# Tuning a minibinder against a MarR family protein

The surface this binder covered was a mostly helical face, with a few loop residues, of a MarR family protein from Pseudonocardiaceae. The binder was a 94-residue miniprotein with four helices.

Target sequence: MLNLVHESSGEMTVGGLAGGMGVAQPVASRTVAACIADGLLRRAASQADGRRTVLELTGAGEAERRRFASEQRETFELITTAWTAAERDQFARFLIRYSQDSSNWPSRRTSSDSE

Starting binder sequence: SAGEAFERLRDLLAGGPPRESANLWFAFALFLAKRAPDTPEVREMLRKDREAHDAFLRALDDPSASPEEQQAALDRFLEINLRTLRRLAEIRRQ

The predicted pose of the binder on its target:
């Protein structure tokens, strides 16, 4: 949810959020109400149309969004902290290759012609 | 060099293109799961992680998917993946 509001550039409505989350509008409304009660979202006037009500991240909402990204980085560093330089190198080279090969899987045959 | 590859991986995980980043996070879970005990819990966590990753890739490749649907699929994958990685880290310490 918070990422959808962040990506909307401040023009997200409850109806737009329901569509983006793939849920019925009453479900989205309850989720929005909970986030507002927790201080993560607030209602505001649309910048494009001041008569329309949209959703904005509060400072706390933005902080919570960023906290998840920090947890990902922290988990990565914690798991790898005791690894040797050789282990880190093998791991990094393997994962980068795996990621590249996985991204190209559906079009592998056509890609080989262009190389 | 060894240091360059690891720093590049870290950068790609933190801010690379969403497809490449998601592939790297999934590959990390796969790497750890293969080194964990072969238990039903580990198998189920990896299955769910793979399923969520595949769902995100399908959303990216679906021309009818909105940007909002693609982002929701990514967010779901990343949330599941973080839980998988944390649990595998816990198992590793045991």
């Amino acid at each position: 949810m918070l990422n959808l509001v962040h990506e909307s550039s401040g023009e997200m409505t409850v109806g737009g959020l329901a569509g983006g989350m793939g849920v019925a509008q009453p479900v989205a409304s309850r989720t929005v109400a909970a986030c507002i009660a927790d201080g993560l979202l607030r209602r505001a006037a649309s910048q494009a149309d001041g008569r329309r009500t949209v959703l904005e991240l509060t400072g706390a909402g933005e902080a919570e969004r960023r906290r998840f990204a920090s947890e990902q980085r922290e988990t990565f560093e914690l798991i790898t902290t005791a690894w040797t330089a050789a282990e880190r190198d093998q791991f990094a080279r393997f994962l980068i290759r795996y990621s590249q090969d996985s991204s190209n899987w559906p079009s592998r045959r056509t890609s080989s012609d262009s190389e | 060099s060894a240091g360059e590859a690891f720093e590049r991986l870290r950068d790609l995980l933190a801010g690379g293109p969403p497809r490449e980043s998601a592939n790297l996070w999934f590959a990390f879970a796969l790497f750890l799961a293969k080194r964990a005990p072969d238990t039903p819990e580990v198998r189920e966590m990896l299955r769910k992680d793979r399923e969520a990753h595949d769902a995100f890739l399908r959303a990216l490749d679906d021309p009818s998917a909105s940007p909002e649907e693609q982002q929701a699929a990514l967010d779901r994958f990343l949330e599941i993946n973080l839980r998988t990685l944390r649990r595998l880290a816990e198992i590793r310490r045991q």

Nobody measured binding here, and every structure and outcome below came from a computational prediction. At each step a script mutated the parent sequence, meaning the best binder up to that point, and a variant replaced it only if the calculation favored the change.

## Step 1: R10M

Arg10, in binder helix 1, had no assignable partner because the starting design could not be placed reliably on the target. With methionine there, predicted affinity was lower. Removing the charge left the placement just as unresolved.

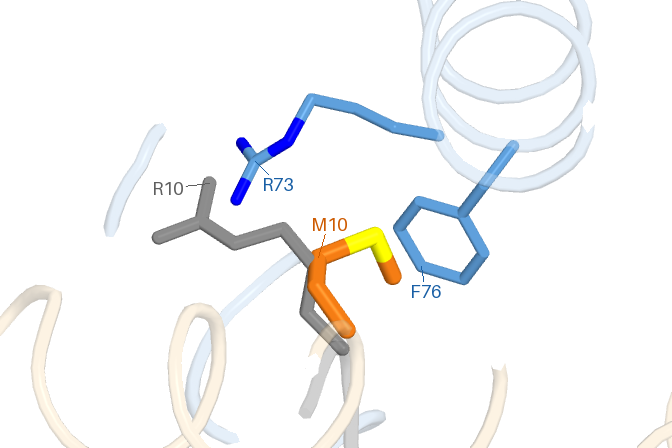
R10M near target Arg73 and Phe76, with the old binder overlaid on the new pose, the old side chain gray, the new one orange and target residues blue. These views use one predicted model apiece and draw its polar contacts as dashes; the discussion ignores those that don't recur across predictions.

## Step 2: A5R/R8S/R92E

These mutations rearranged charge at binder Ala5 and Arg8 in helix 1 and Arg92 in helix 4, none of which had defined contacts. The calculation disfavored the trio. No dependable binding mode emerged to show which change mattered.

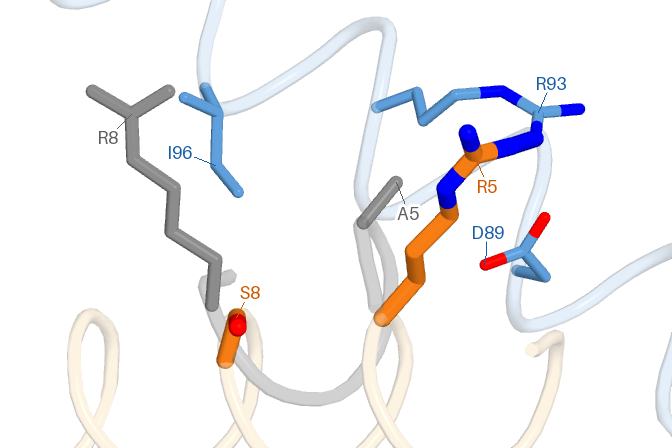
Overlay of A5R and R8S with target Asp89, Arg93 and Ile96.

## Step 3: A89P

Proline replaced Ala89, which sat late in binder helix 4 with no known partner. The modelled interaction got weaker, and the docking stayed uncertain. Proline lacks the backbone NH that a helix uses for hydrogen bonding, so it may have disturbed the fold.

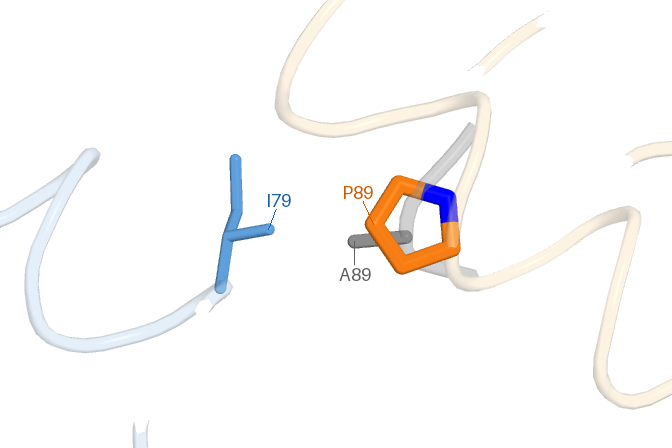
Overlay of A89P with target Ile79.

## Step 4: L24I/L82N

Binder Leu24 in helix 2 became isoleucine and Leu82 in helix 4 became asparagine; what either leucine touched was unknown. Predicted affinity fell, with the complex still ill-defined. Both replacements suit helices less well than leucine, which could have contributed.

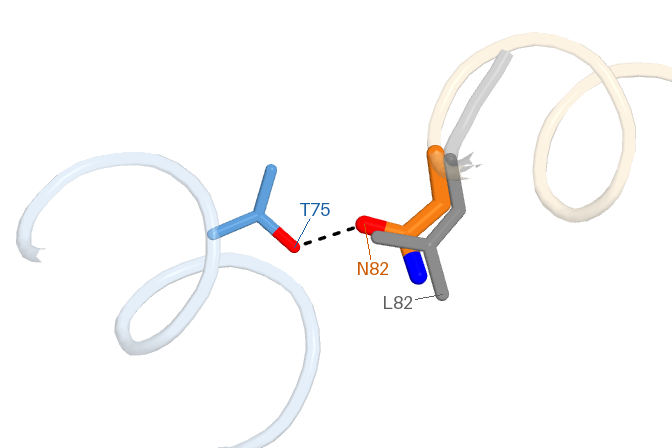
Overlay of L82N with target Thr75.

## Step 5: R19L/W25Y/Q71L

This step changed binder Arg19 and Trp25 in helix 2 and Gln71 in helix 4, all without established contacts. The combination was disfavored by the calculation. It removed a charge, shrank an aromatic ring and added nonpolar surface, but no trustworthy structure explained the result.

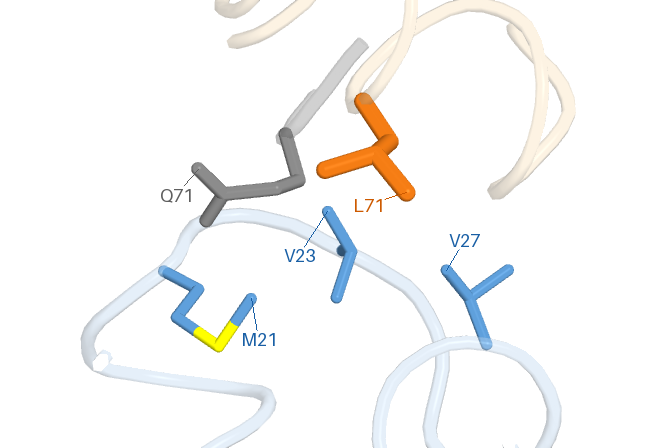
Overlay of Q71L with target Met21, Val23 and Val27.

## Step 6: L32R/Q71N

Leu32 in binder helix 2 became arginine, while Gln71 in helix 4 was shortened to asparagine. Neither had an identifiable partner. The modelled interaction weakened and its geometry remained doubtful. A charge in place of leucine may have cost hydrophobic packing.

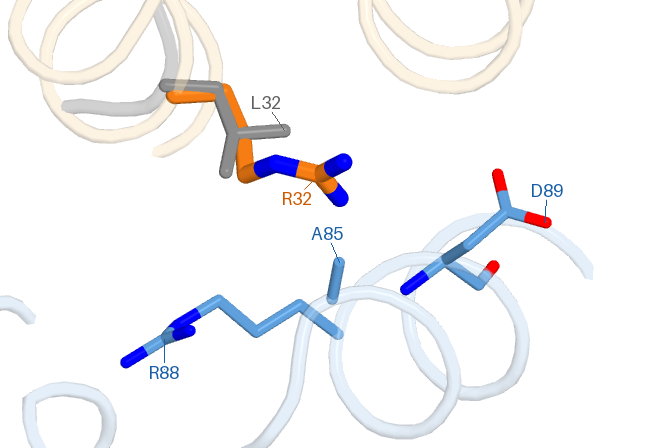
Overlay of L32R with target Ala85, Arg88 and Asp89.

## Step 7: L9P/L13Y/F31W

Binder Leu9 and Leu13 in helix 1 and Phe31 in helix 2, whose contacts were undetermined, changed together. Predicted affinity came out lower, again without a settled pose. Proline inside helix 1 was a plausible cause, though the two bulkier aromatics could also have played a part.

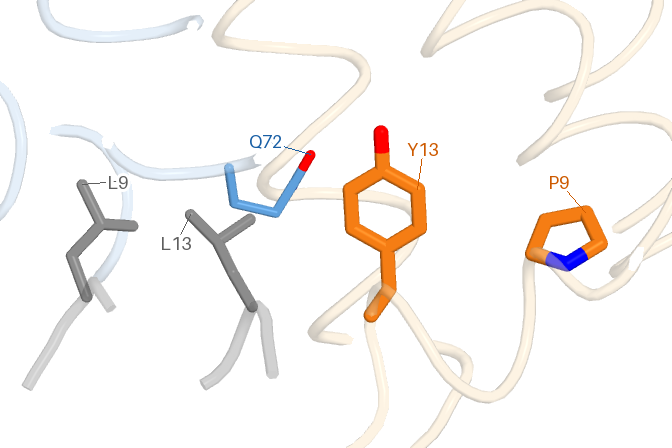
Overlay of L9P and L13Y with target Gln72.

## Step 8: F31V

Here binder Phe31, still without a known partner, was changed alone to valine. The calculation disfavored it and could not place the variant with confidence. Valine's poor fit to helices was one possible reason.

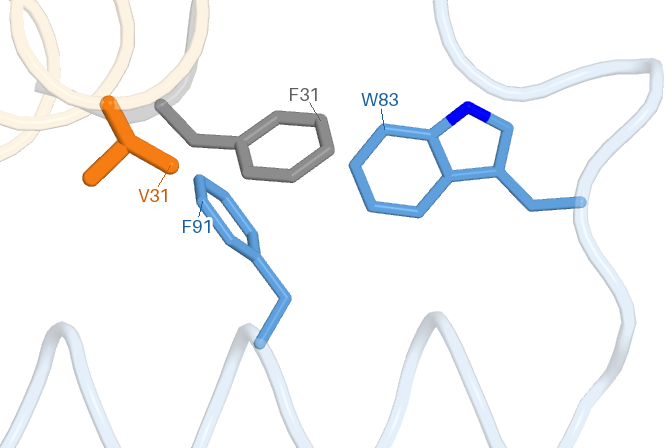
F31V with target Trp83 and Phe91.

## Step 9: L24I/W25Y/L82Q

Two earlier helix 2 mutations were combined with glutamine at binder position 82. None of the three original residues had reliable contacts. The modelled interaction was weaker than for the starting design, which remained the parent sequence, and no clear interface was available to say why.

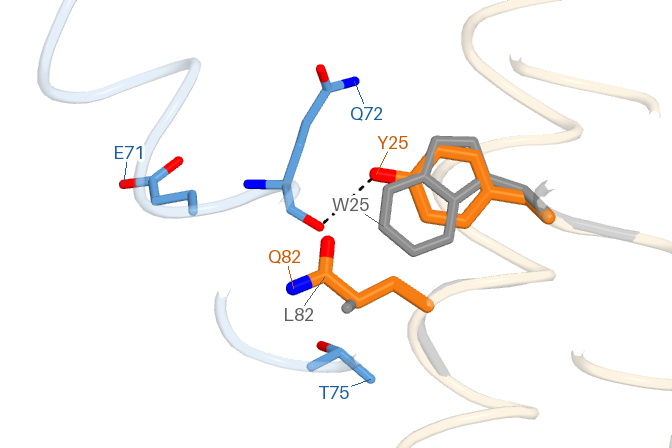
Overlay of L82Q and W25Y with target Glu71, Gln72 and Thr75.

## Step 10: F6Y/R10K/L74Q

In binder helix 1, Phe6 gained a hydroxyl and Arg10 became lysine, while Leu74 in helix 4 became glutamine. Their earlier contacts were unknown. Predicted affinity was higher, and all three mutations were carried forward.

The binder now had a defined pose. Its Tyr6 lay against target Phe76, Thr80 and Arg88 and hydrogen-bonded to Thr80. Its Lys10 rested on target Phe76 and formed a salt bridge with Glu77, while binder Gln74 made no consistent contact. The helix 1 pair probably helped by combining nonpolar packing with specific polar bonds, although this step could not divide the credit.

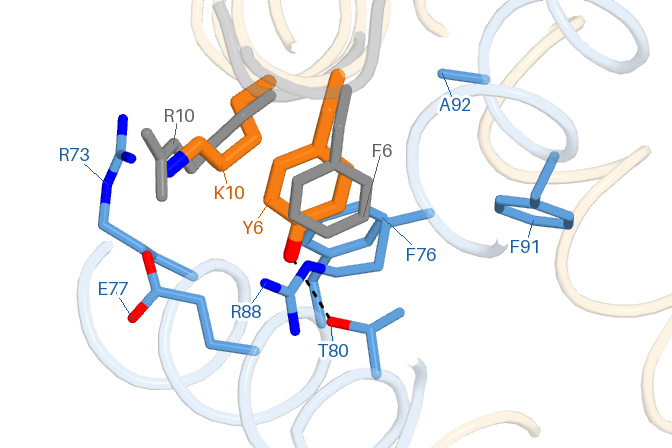
F6Y and R10K with target residues including Phe76, Glu77, Thr80 and Arg88.

## Step 11: H53F

His53, in binder helix 3, only grazed target Arg108 before it became phenylalanine. The change was disfavored by the calculation, and the defined pose disappeared. So faint a contact hardly explained that; the histidine may have mattered within the binder's own fold.

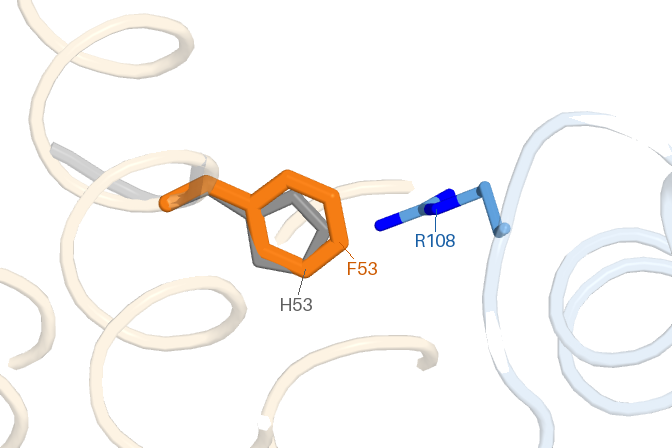
H53F laid onto the earlier pose, with target Arg108.

## Step 12: K10R

This mutation restored arginine where binder Lys10 had contacted target Phe76 and paired with Glu77. Predicted affinity dropped, and the binder could no longer be placed reliably. That isolated a contribution from lysine in this background. Both residues are positive, so lysine's reach or its compact charged tip presumably fitted the site better.

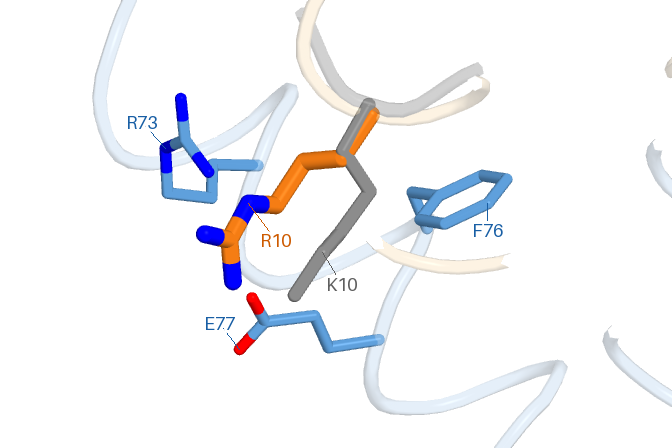
K10R laid onto the earlier pose, with target Arg73, Phe76 and Glu77.

## Step 13: E20A

Alanine replaced Glu20 of binder helix 2, which had lightly brushed target Ser99 and Gln100. The modelled interaction got weaker and the docking became uncertain. Those marginal contacts offered little explanation, though the lost negative charge might have mattered.

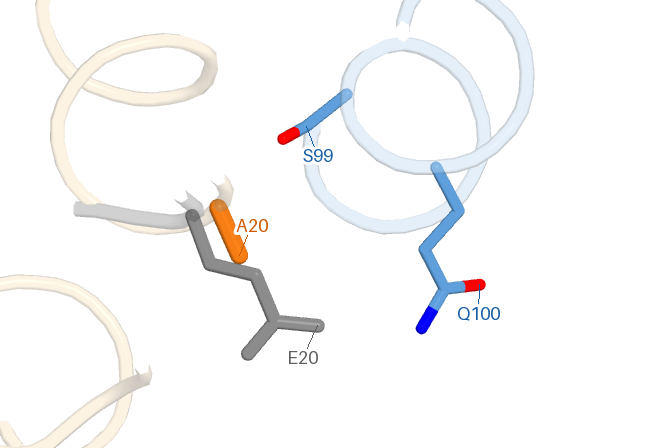
E20A laid onto the earlier pose, with target Ser99 and Gln100.

## Step 14: Q70L

Gln70, in binder helix 4, had no lasting contact with the target and was changed to leucine. Predicted affinity was much higher, and this variant became the parent sequence.

Binder Leu70 only skimmed target Val27 and Thr31, but the pose shifted. Binder Asp11 gained a salt bridge with target Arg73, and binder Ala14 settled against target Ala69 and Arg73. Meanwhile binder Leu32 left target Ile79, and binder Leu82 left target Phe68 and Glu71. The benefit likely came more from reseating the binder than from leucine's own small contact.

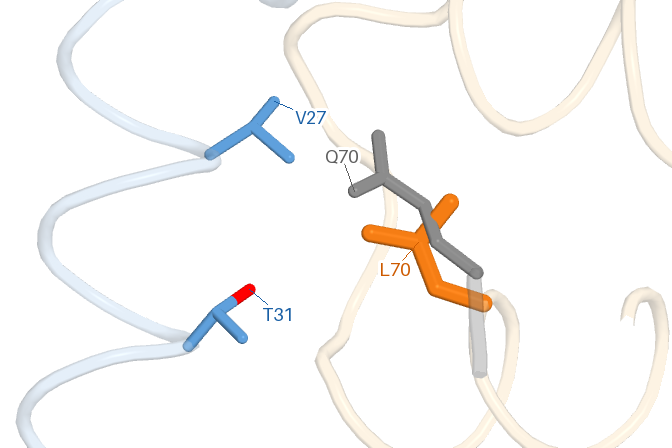
Overlay of Q70L with target Val27 and Thr31.

## Step 15: L85M

Leu85 of binder helix 4, which sat against target Ile79, became methionine. The calculation disfavored the swap. Methionine still reached Ile79, but binder Leu32 and Arg92 both lost contact with target Trp83. The longer, more flexible side chain may have unsettled the neighboring packing.

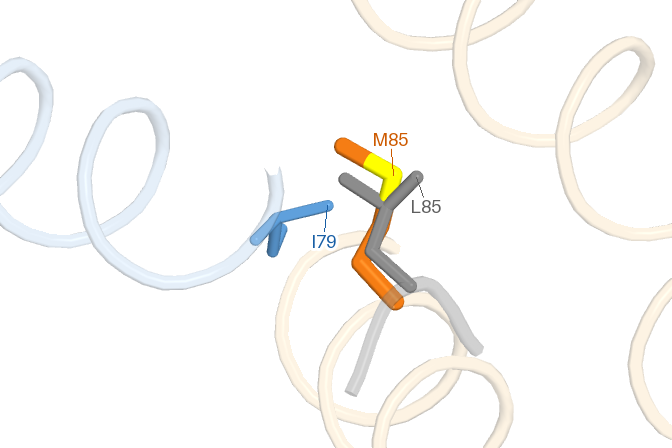
L85M with target Ile79.

## Step 16: P18V/L60F

Binder Pro18 in helix 2 had rested on target Met21, and binder Leu60 in helix 3 on target Val23. With valine and phenylalanine in their places, the modelled interaction was far weaker.

The pose moved, leaving binder Val18 without a steady partner and Phe60 against target Gly20 and Met21. Hydrogen bonds from binder Gly15 to target Asn3 and from binder Arg19 to target Gly22 were lost, as was binder Trp25's contact with target Thr75. Binder Lys10 also came close to the like charge of target Arg73. Either mutation could have displaced the binder from this part of the surface.

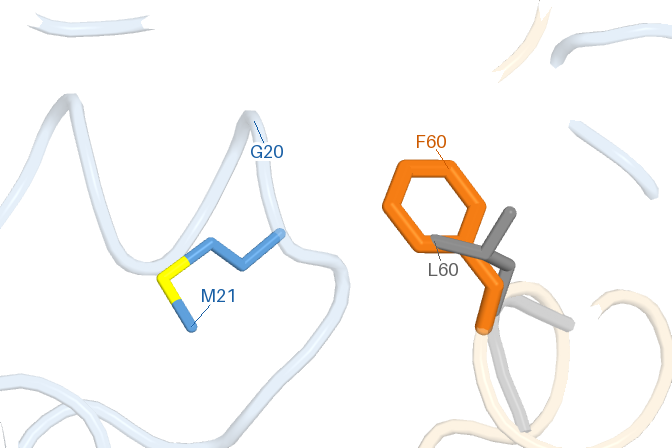
Overlay of L60F with target Gly20 and Met21.

## Step 17: R19K/L82Q

Arg19 in binder helix 2 had hydrogen-bonded to the backbone of target Gly22, while Leu82 in binder helix 4 had scarcely reached target Thr75. Changing them to lysine and glutamine was favored by the calculation, and both were kept.

Binder Lys19 had no persistent contact, but Gln82 hydrogen-bonded to target Gln72 and lay against Thr75. An amide plausibly suited these polar neighbors, though neither mutation was tested alone. L82Q had also been in the disfavored step 9 variant, so its value may have depended on the pose or the accompanying mutations.

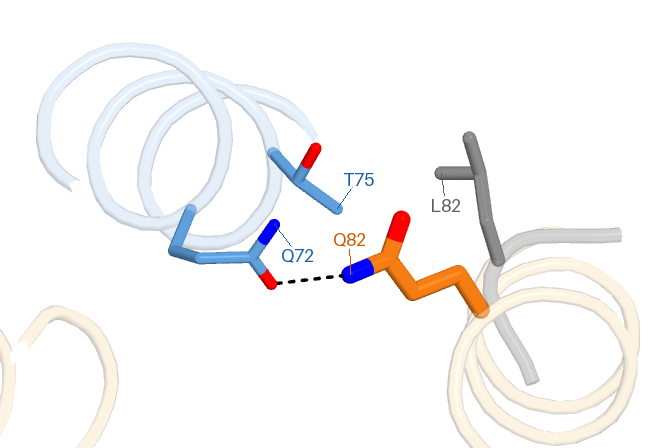
L82Q with target Gln72 and Thr75.

## Step 18: Y6F/R92L

Binder Tyr6 had touched target Phe76 and Arg88 and hydrogen-bonded to Thr80, and binder Arg92 had leaned on target Trp83. With phenylalanine and leucine there, predicted affinity was lower.

Binder Phe6 contacted target Phe76, Thr80, Arg88 and Phe91 without the hydrogen bond, and binder Leu92 found no stable partner. Binder Ala2 and Phe31 picked up target Asp89 and Trp83, respectively, but binder Ala5 lost target Ala92, and binder Arg8 and Leu9 lost target Ile96. The hydroxyl may have held helix 1 in register, although losing the arginine could equally have mattered.

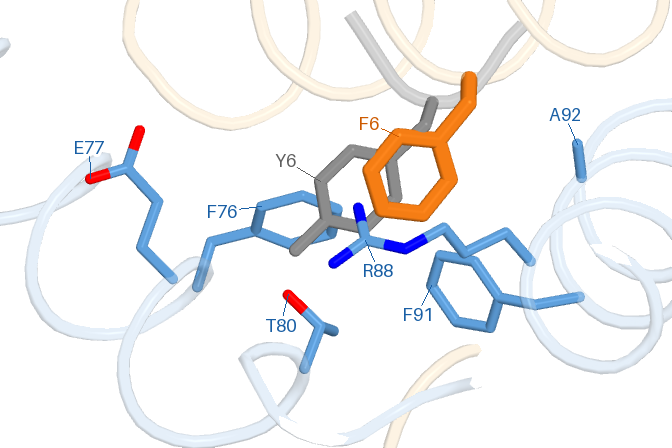
Y6F with target residues including Phe76, Thr80, Arg88 and Phe91.

## The resulting design

The best design overall came from step 17 and carried F6Y/R10K/R19K/Q70L/L74Q/L82Q. Its predicted affinity was far higher than the starting design's, and its interface was modelled with confidence.

Final binder sequence: SAGEAYERLKDLLAGGPPKESANLWFAFALFLAKRAPDTPEVREMLRKDREAHDAFLRALDDPSASPEELQAAQDRFLEINQRTLRRLAEIRRQ

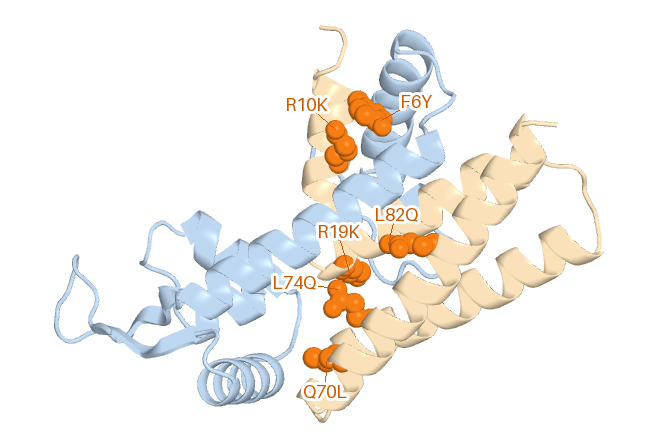
The whole final complex, with the target pale blue, the binder pale orange and side chains that differ from the start as orange spheres.

## What this target wants from a binder

The predictions favored hydrophobic coverage of target Phe76, Ile79, Trp83, Phe91, Leu95 and Ile96. Binder Leu9, Leu13, Leu24, Trp25, Phe28, Phe31, Leu32 and Leu85 supplied much of it, though few were tested individually.

Around that core, the favored design had well-matched polar partners: binder Tyr6 for target Thr80, binder Lys10 for target Glu77, binder Asp11 for target Arg73, and binder Gln82 for target Gln72. The calculation also strongly preferred leucine to glutamine at binder position 70, at the edge of the interface.

In the binder, the predictions argued against arginine at 10, methionine at 85 and new prolines within helices. They also disfavored the paired changes P18V/L60F and Y6F/R92L, and the replacements tried at Glu20 and His53, so a residue with little target contact was not necessarily free to change.